# Reading a nanobody interface one substitution at a time

How does a protein grip a surface where flexible, charged side chains mingle with small nonpolar patches? Burying a charge costs it water, and covering a patch takes a matching shape. That is the problem posed by this site on a helix-hairpin-helix DNA-binding motif class 1 domain-containing protein from candidate division Zixibacteria. All structures and binding effects here are inferred by computation, not observed in experiments.

Target sequence: MSNSQNENRSQDPEFRTSSIHQNPRKKKIDLNSASASELQLLPQIGPALSQRIIDYRKTKGKFQKIEDLMKVSGIGPKTFEKIKDLIIVK

Starting nanobody (VHH): EVQLAESGGGLVEPGGSLRLSCAASGRTDNIKLMGWGRQAPGKQRELVATIFSDGDTYYVDSVKGRFTISRDNAKNTVYLQMNSLKPEDTAVYYCNAIRLINEEWIEHSWGQGTQVTVSS

The two are predicted to dock like this:
């Protein structure tokens, strides 16, 4: 995700303060389609790691399973264990 | 759905302390984590501190050593002890919780927010 997000329009996925704001159900974060901003919603995944995830899928191809995330430099088993329940592949 | 109720914000001088509380009620089964985010005027909301169901914690670098997240095991209540506060900590602080639903879905809930203002 880039800085092109405008005016607080949806740091919480484009929400309004209406009934949509009060709908907390979200899909898990898809490693193959998530933006850098979406990846940074994961605990322990900051700007540098989010960009490495994007660079990995761009250069090595799509993730085939969530465990492939550990092939990204800086993401080890401890970090993976904390976030594995929050992510999905396709 | 999880309902989240924050309290404890206020106005404090630089170097001071505040303790925020967040009580979870409603559907509290399968909570994976609770935590705090904050949003300063004109900035994006950022995660600040997280406590996982196994008790592990995570902090962003800007608050490490000054903020402590903790949980009352009996109450689904988390606390954020904020010490050595700086003007740059001024923000609305939001409690959040993630509850696991199934293999595709989570419930990611935020509270209404509590204002913390650090100024001389």

Numbering runs sequentially along each chain, without an antibody scheme. The binder's CDR3 loop lies along the target's loop from Pro24 to Lys28, while CDR2 meets target Pro43, Gln44 and the helical Lys82. Target Asp85 and Leu86, also helical, lie against CDR1 and CDR3. Substitutions are always in the binder, and each design is compared with the parent sequence, the best one so far.

## Tyr58→Trp and His108→Leu

In CDR2, Tyr58 rests on target Gln44. In CDR3, His108 lies against target Lys26 and makes a backbone hydrogen bond with target Pro24. What happens with Tyr58→Trp and His108→Leu together?

The pair is expected to enhance affinity, and this design becomes the parent sequence. In a shifted pose, Trp58 still covers Gln44, while Leu108 gives up the hydrogen bond but touches Lys26 and target Leu41. Added nonpolar contact may help, though neither substitution can be credited alone.

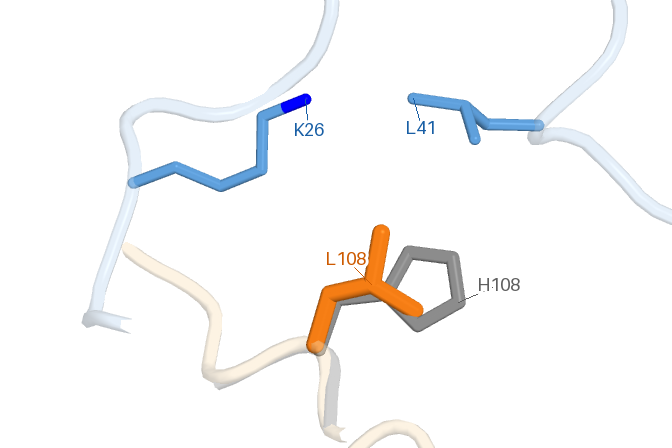
His108→Leu near target Lys26 and Leu41, with the old side chain gray, the new one orange and target residues blue. Only one of the repeated predictions is pictured each time, with dashes for its possible hydrogen bonds; the text counts only contacts that most of the models share.

## Lys32→Tyr

Lys32 in CDR1 forms a salt bridge with target Asp85. How does Lys32→Tyr compare?

Predicted affinity stays about level, so Lys32 remains. Tyrosine hydrogen-bonds to the backbone of target Lys82 and touches target Leu86, but the pose moves and binder Ile101 leaves target Arg25. Gains and losses appear to cancel.

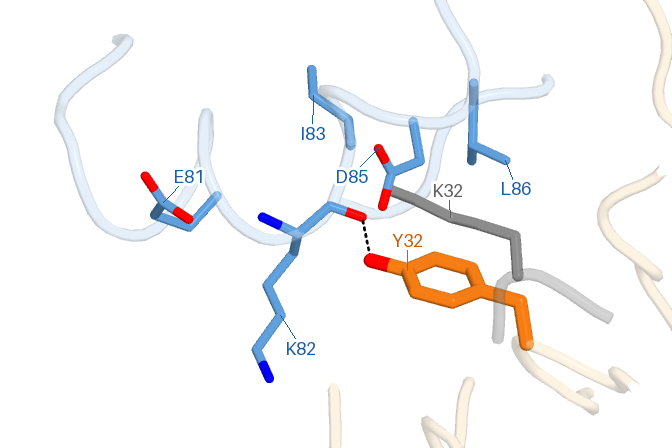
Lys32→Tyr with target Lys82, Asp85 and Leu86.

## Glu107→Tyr

Glu107 in CDR3 only grazes target Arg25. What does Glu107→Tyr do?

By the model, this design is less likely to bind. The ring lies on target Pro24 and Arg25, but binder Glu103 loses a backbone hydrogen bond to target Lys28. A negative charge may be useful beside this basic loop even without close contact.

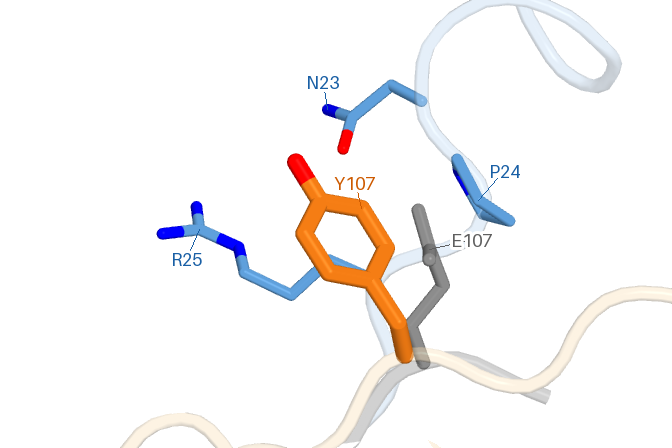
Glu107→Tyr beside target Pro24 and Arg25.

## Glu104→Asp

Glu104 in CDR3 pairs its backbone with that of target Lys28. Does shortening the side chain through Glu104→Asp matter?

Little change in affinity is expected, and Glu104 stays. Aspartate preserves both the charge and the backbone bond, which probably explains the tolerance, although binder Ile101 loses touch with target Arg25.

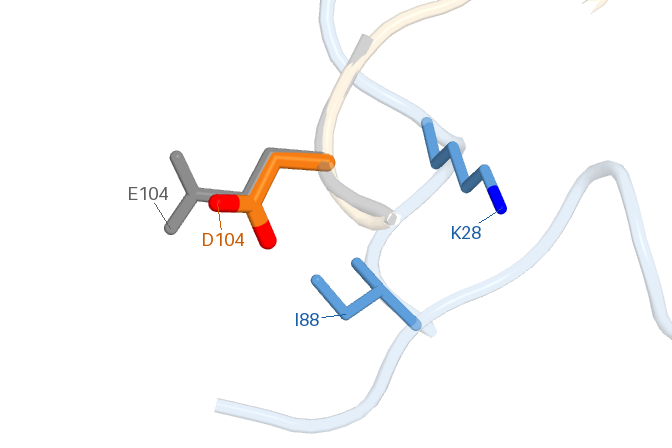
Glu104→Asp with target Lys28 and Ile88.

## Glu104→Arg and Ser109→Gly

Glu104 has its backbone bond to target Lys28, whereas Ser109, also in CDR3, has no consistent target contact. What follows from combining Glu104→Arg and Ser109→Gly?

The model makes this design far less likely to bind and cannot place it reliably. Arginine may be repelled by the target's lysines, and glycine may loosen CDR3, but the effects cannot be separated.

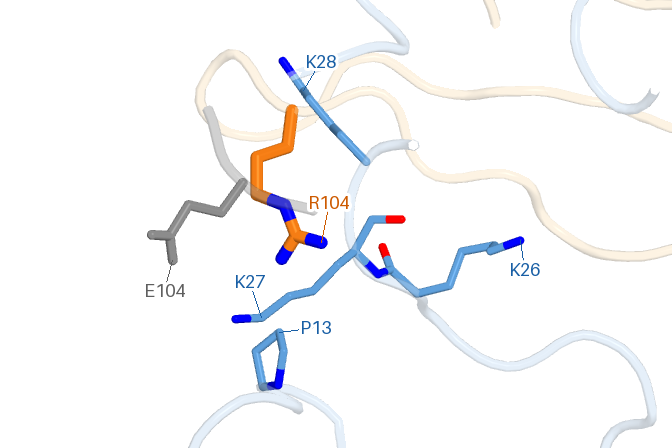
Glu104→Arg, laid onto the parent's pose, near target Lys26, Lys27 and Lys28.

## Leu100→Lys and Glu104→Arg

Leu100 in CDR3 sits against target Asp85, and Glu104 bonds to the backbone of target Lys28. How do Leu100→Lys and Glu104→Arg fare together?

They are expected to reduce affinity sharply, and no dependable pose emerges. Arg104 is common to this design and the previous one, casting suspicion on positive charge beside the basic loop, but it is never tested alone.

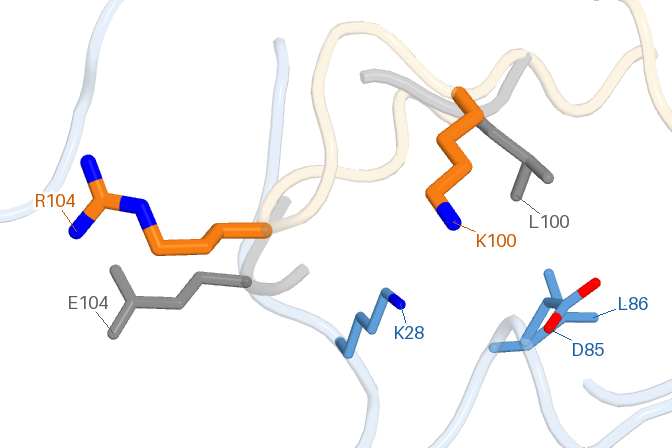
Leu100→Lys and Glu104→Arg, laid onto the parent's pose, with target Lys28, Asp85 and Leu86.

## Phe52→Gln

The ring of Phe52 in CDR2 lies against target Pro43 and Lys82. What is the effect of Phe52→Gln?

A large loss of affinity is predicted. Glutamine touches Lys82 and hydrogen-bonds to its backbone, but the pose shifts, and both this position and binder Thr50 lose Pro43. A polar bond seems a poor exchange for a ring that covers proline.

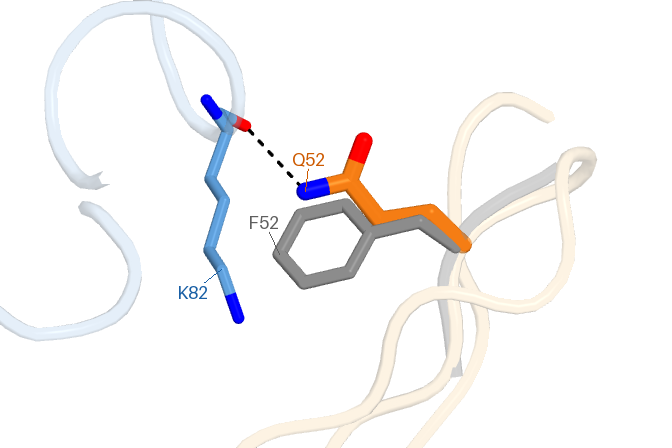
Phe52→Gln beside target Lys82.

## Trp105→Asp

Trp105 in CDR3 spreads across target Arg25, Lys26 and Lys27. What comes of Trp105→Asp?

This design is more likely to bind, by the model, and becomes the parent sequence. Asp105 still touches Arg25 and forms salt bridges with it and Lys27, while binder Glu104 gains its own bridge to Lys27. Matching this loop's charge apparently counts for more than covering it with a large ring.

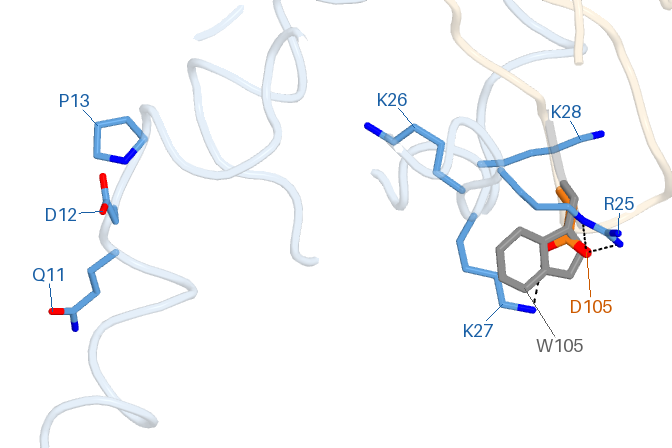
Trp105→Asp among target Arg25, Lys26, Lys27 and Lys28.

## Asp56→Glu

Asp56 in CDR2 nestles against target Lys82 and forms a salt bridge with it. How does the longer acid in Asp56→Glu perform?

It is expected to reduce affinity. Glu56 still touches Lys82, but the salt bridge disappears. The extra methylene probably carries the carboxylate out of position, so charge alone is not enough.

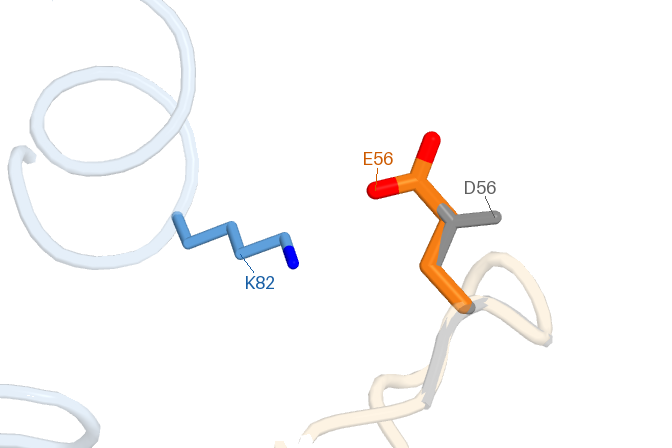
Asp56→Glu next to target Lys82.

## Phe52→Ser

Phe52 spans target Pro43 and Lys82. What does the small side chain in Phe52→Ser do?

Binding becomes much less likely in the model, which finds no trustworthy pose. Taken with the glutamine result, this suggests that the position needs a broad nonpolar face.

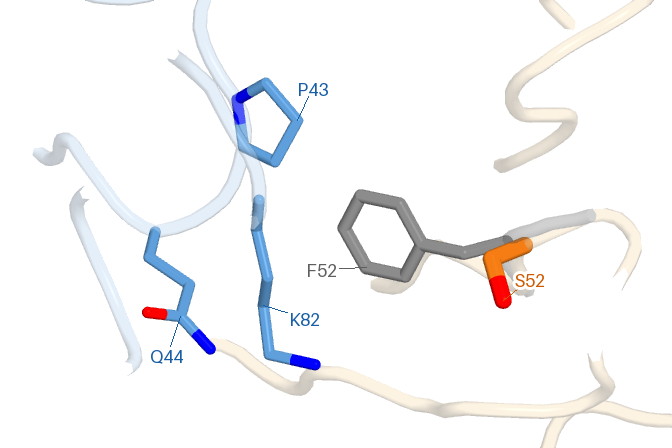
Phe52→Ser with target Pro43, Gln44 and Lys82.

## Ser109→Leu

In the current parent sequence, Ser109 just brushes target Pro24. How does Ser109→Leu affect binding?

Affinity is expected to fall. Leucine does settle against Pro24, so the contacts do not explain the result.

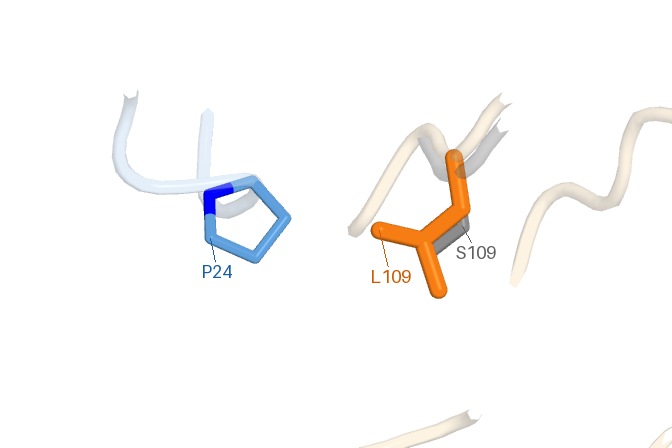
Ser109→Leu near target Pro24.

## Leu108→Trp

Leu108 touches target Lys26 and Leu41 and, in this parent sequence, makes a backbone hydrogen bond with target Pro24. What results from Leu108→Trp?

The substitution is expected to reduce affinity greatly. Tryptophan keeps both side-chain contacts and reaches target Ile29, but the backbone bond goes. Binder Ile106 also loses its packing on Lys26, and binder Thr50 leaves target Pro43. The ring may be too bulky to let its neighbors seat properly.

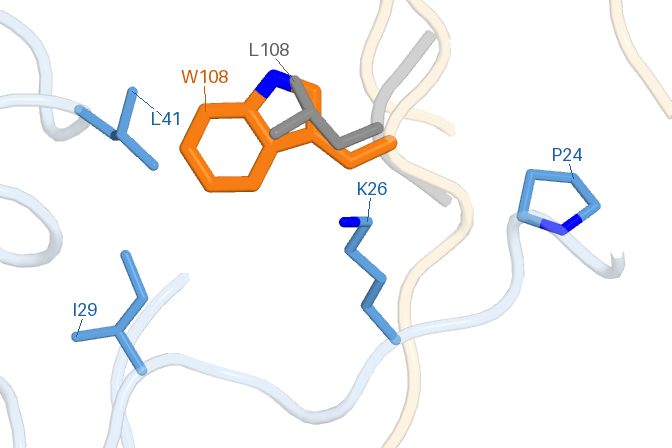
Leu108→Trp with target Pro24, Lys26, Ile29 and Leu41.

## Glu107→Ser

Glu107 now rests against target Pro24. What changes with Glu107→Ser?

The model rates this design less likely to bind, although serine keeps the Pro24 contact. Tyrosine and serine differ widely in size but both remove the negative charge, which is the likeliest shared cause.

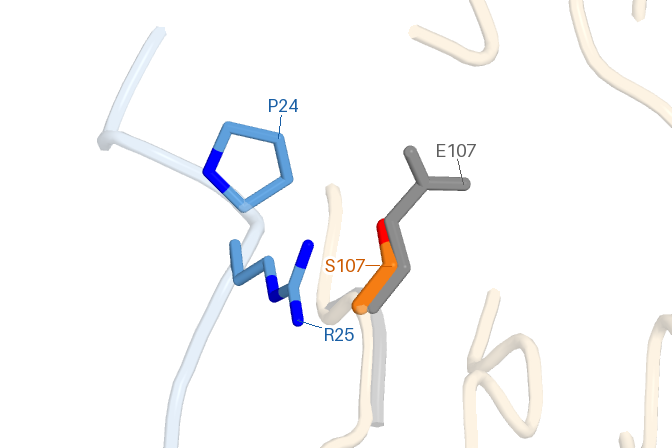
Glu107→Ser beside target Pro24 and Arg25.

## Asp105→Glu

Asp105 lies on target Arg25 and forms salt bridges with it and target Lys27. Does length matter in Asp105→Glu?

Expected affinity is essentially unchanged, and Asp105 is retained. Glutamate bridges only to Arg25, while binder Tyr94 picks up a contact with target Phe15. A flexible loop with several positive charges can probably accommodate either acid.

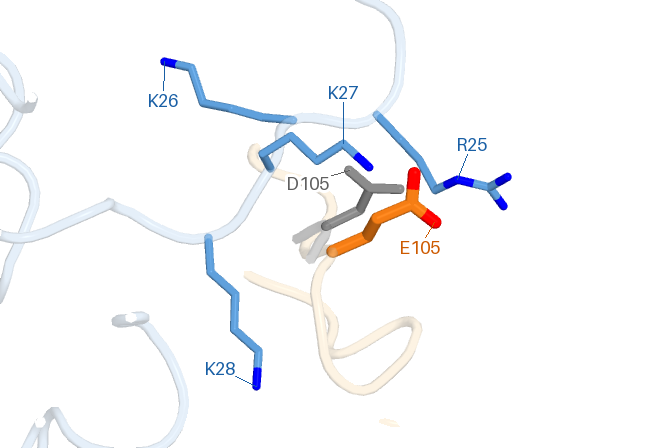
Asp105→Glu near target Arg25, Lys26, Lys27 and Lys28.

## Asp56→Gln

Asp56 shares target Lys82 with binder Asp54, each forming a salt bridge. What follows Asp56→Gln?

Weaker binding is predicted. Glutamine hardly reaches Lys82, Asp54 loses its bridge too, and binder Thr50 leaves target Pro43. New contacts from binder Lys32 to target Asp85 and binder Leu47 to Pro43 do not appear to compensate. As with glutamate, losing the short acid's fit is the probable cause.

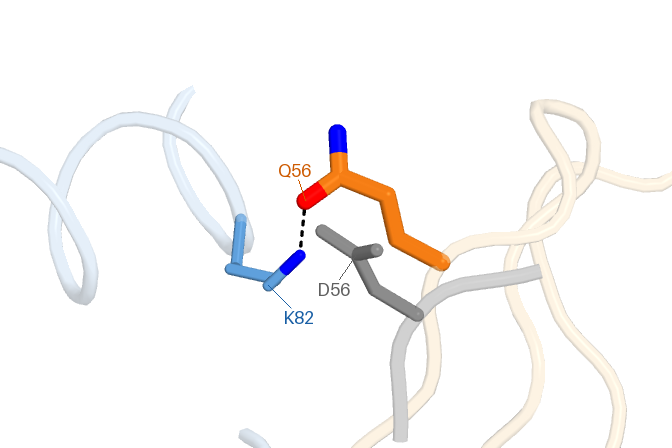
Asp56→Gln next to target Lys82.

## Lys32→Tyr alongside Asp105

Lys32 still forms its salt bridge with target Asp85, but the parent sequence now carries Asp105. What does Lys32→Tyr do in this setting?

Here it is expected to enhance affinity, and the design becomes the parent sequence. Tyr32 again bonds to the backbone of target Lys82 and touches target Leu86. As the pose shifts, binder Ile106 moves its packing from target Lys26 to Lys27, and binder Leu108 leaves Lys26 and gains a backbone bond with target Arg25. Binder Glu104 loses its bridge to Lys27.

Only position 105 distinguishes this design from the earlier Tyr32 design, so the substitution's value seems to depend on its background. Perhaps Asp105 lets CDR3 settle better into the altered pose.

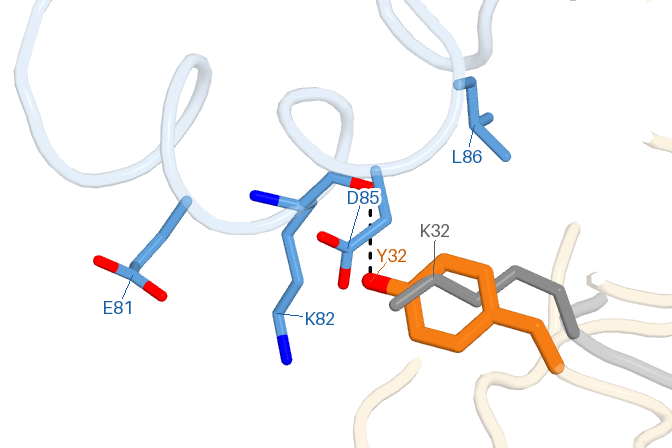
Lys32→Tyr with target Glu81, Lys82, Asp85 and Leu86.

## Leu100→Phe

Leu100 leans on target Asp85. How does the aromatic ring of Leu100→Phe fare?

By the model, binding is far less likely. Phenylalanine touches both Asp85 and target Leu86, and the pose shifts. Binder Ile101 and Asp105 gain packing on target Arg25, and binder Glu104 regains its bridge to target Lys27. However, Glu104 leaves target Ile88, binder Ile106 leaves Lys27, and binder Leu108 loses its backbone bond to Arg25. The added bulk may lever CDR3 out of its preferred position.

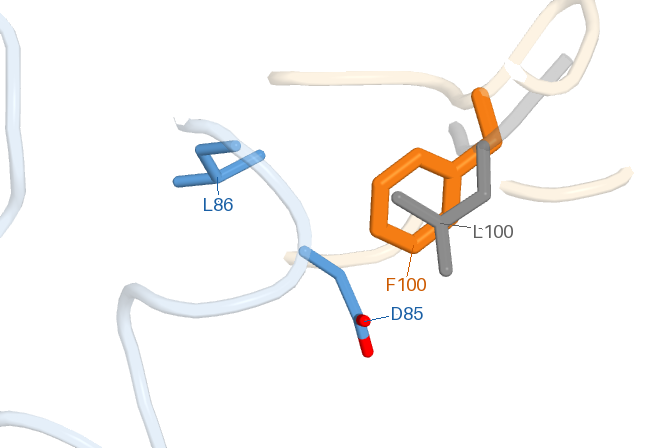
Leu100→Phe against target Asp85 and Leu86.

## Leu108→Phe

Leu108 contacts target Leu41 and pairs its backbone with target Arg25. What happens with Leu108→Phe?

A steep drop in affinity is expected. The ring touches target Lys26, Ile29 and Leu41, but the pose moves and the backbone bond is lost. Binder Glu104 leaves target Ile88, and binder Ile106 leaves target Lys27. Like tryptophan, phenylalanine seems to reach Ile29 at the expense of the loop's fit.

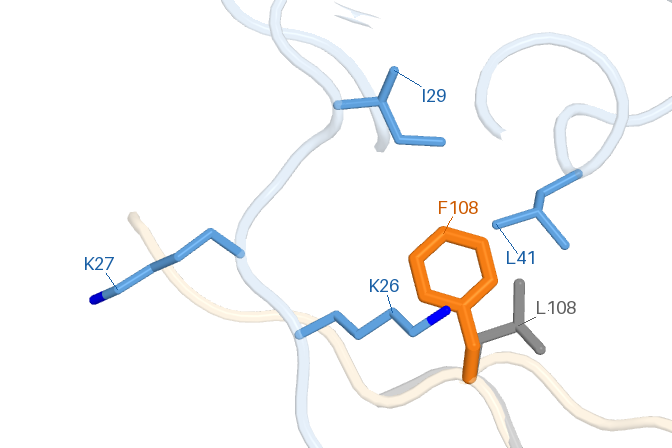
Leu108→Phe with target Lys26, Lys27, Ile29 and Leu41.

## The overall best design

The best design carries Lys32→Tyr, Tyr58→Trp, Trp105→Asp and His108→Leu. By the model, it is far more likely to bind than the starting nanobody, and its interface is predicted with confidence.

Its sequence is: EVQLAESGGGLVEPGGSLRLSCAASGRTDNIYLMGWGRQAPGKQRELVATIFSDGDTWYVDSVKGRFTISRDNAKNTVYLQMNSLKPEDTAVYYCNAIRLINEEDIELSWGQGTQVTVSS

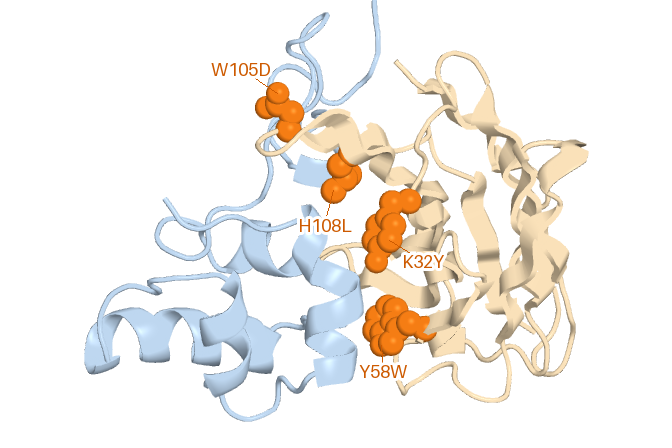
The whole final complex, with the target pale blue, the binder pale orange and side chains that differ from the start as orange spheres.

## What this target wants from a binder

Along the target's basic loop, the predictions favor an acidic CDR3 held by backbone hydrogen bonds, from binder Glu104 to target Lys28, Ile106 to Lys26 and Leu108 to Arg25. Either acid serves at binder position 105, and Asp does about as well as Glu at 104. Binder Glu107, which ends up in a salt bridge with target Lys26, is preferred to tyrosine or serine.

Around target Lys82, the predictions favor binder Phe52, which also covers target Pro43, and the short acid Asp56, working beside Asp54. With Asp105 present, they favor binder Tyr32 against the Lys82 backbone and target Leu86. Binder Trp58 covers target Gln44, though its separate contribution is unknown.

The predictions also favor leucine at binder positions 100 and 108, against target Asp85 and Leu41 respectively. They argue against aromatic bulk at either position, small or polar replacements for Phe52, longer side chains at 56, leucine at 109 and, less certainly, added positive charge in CDR3.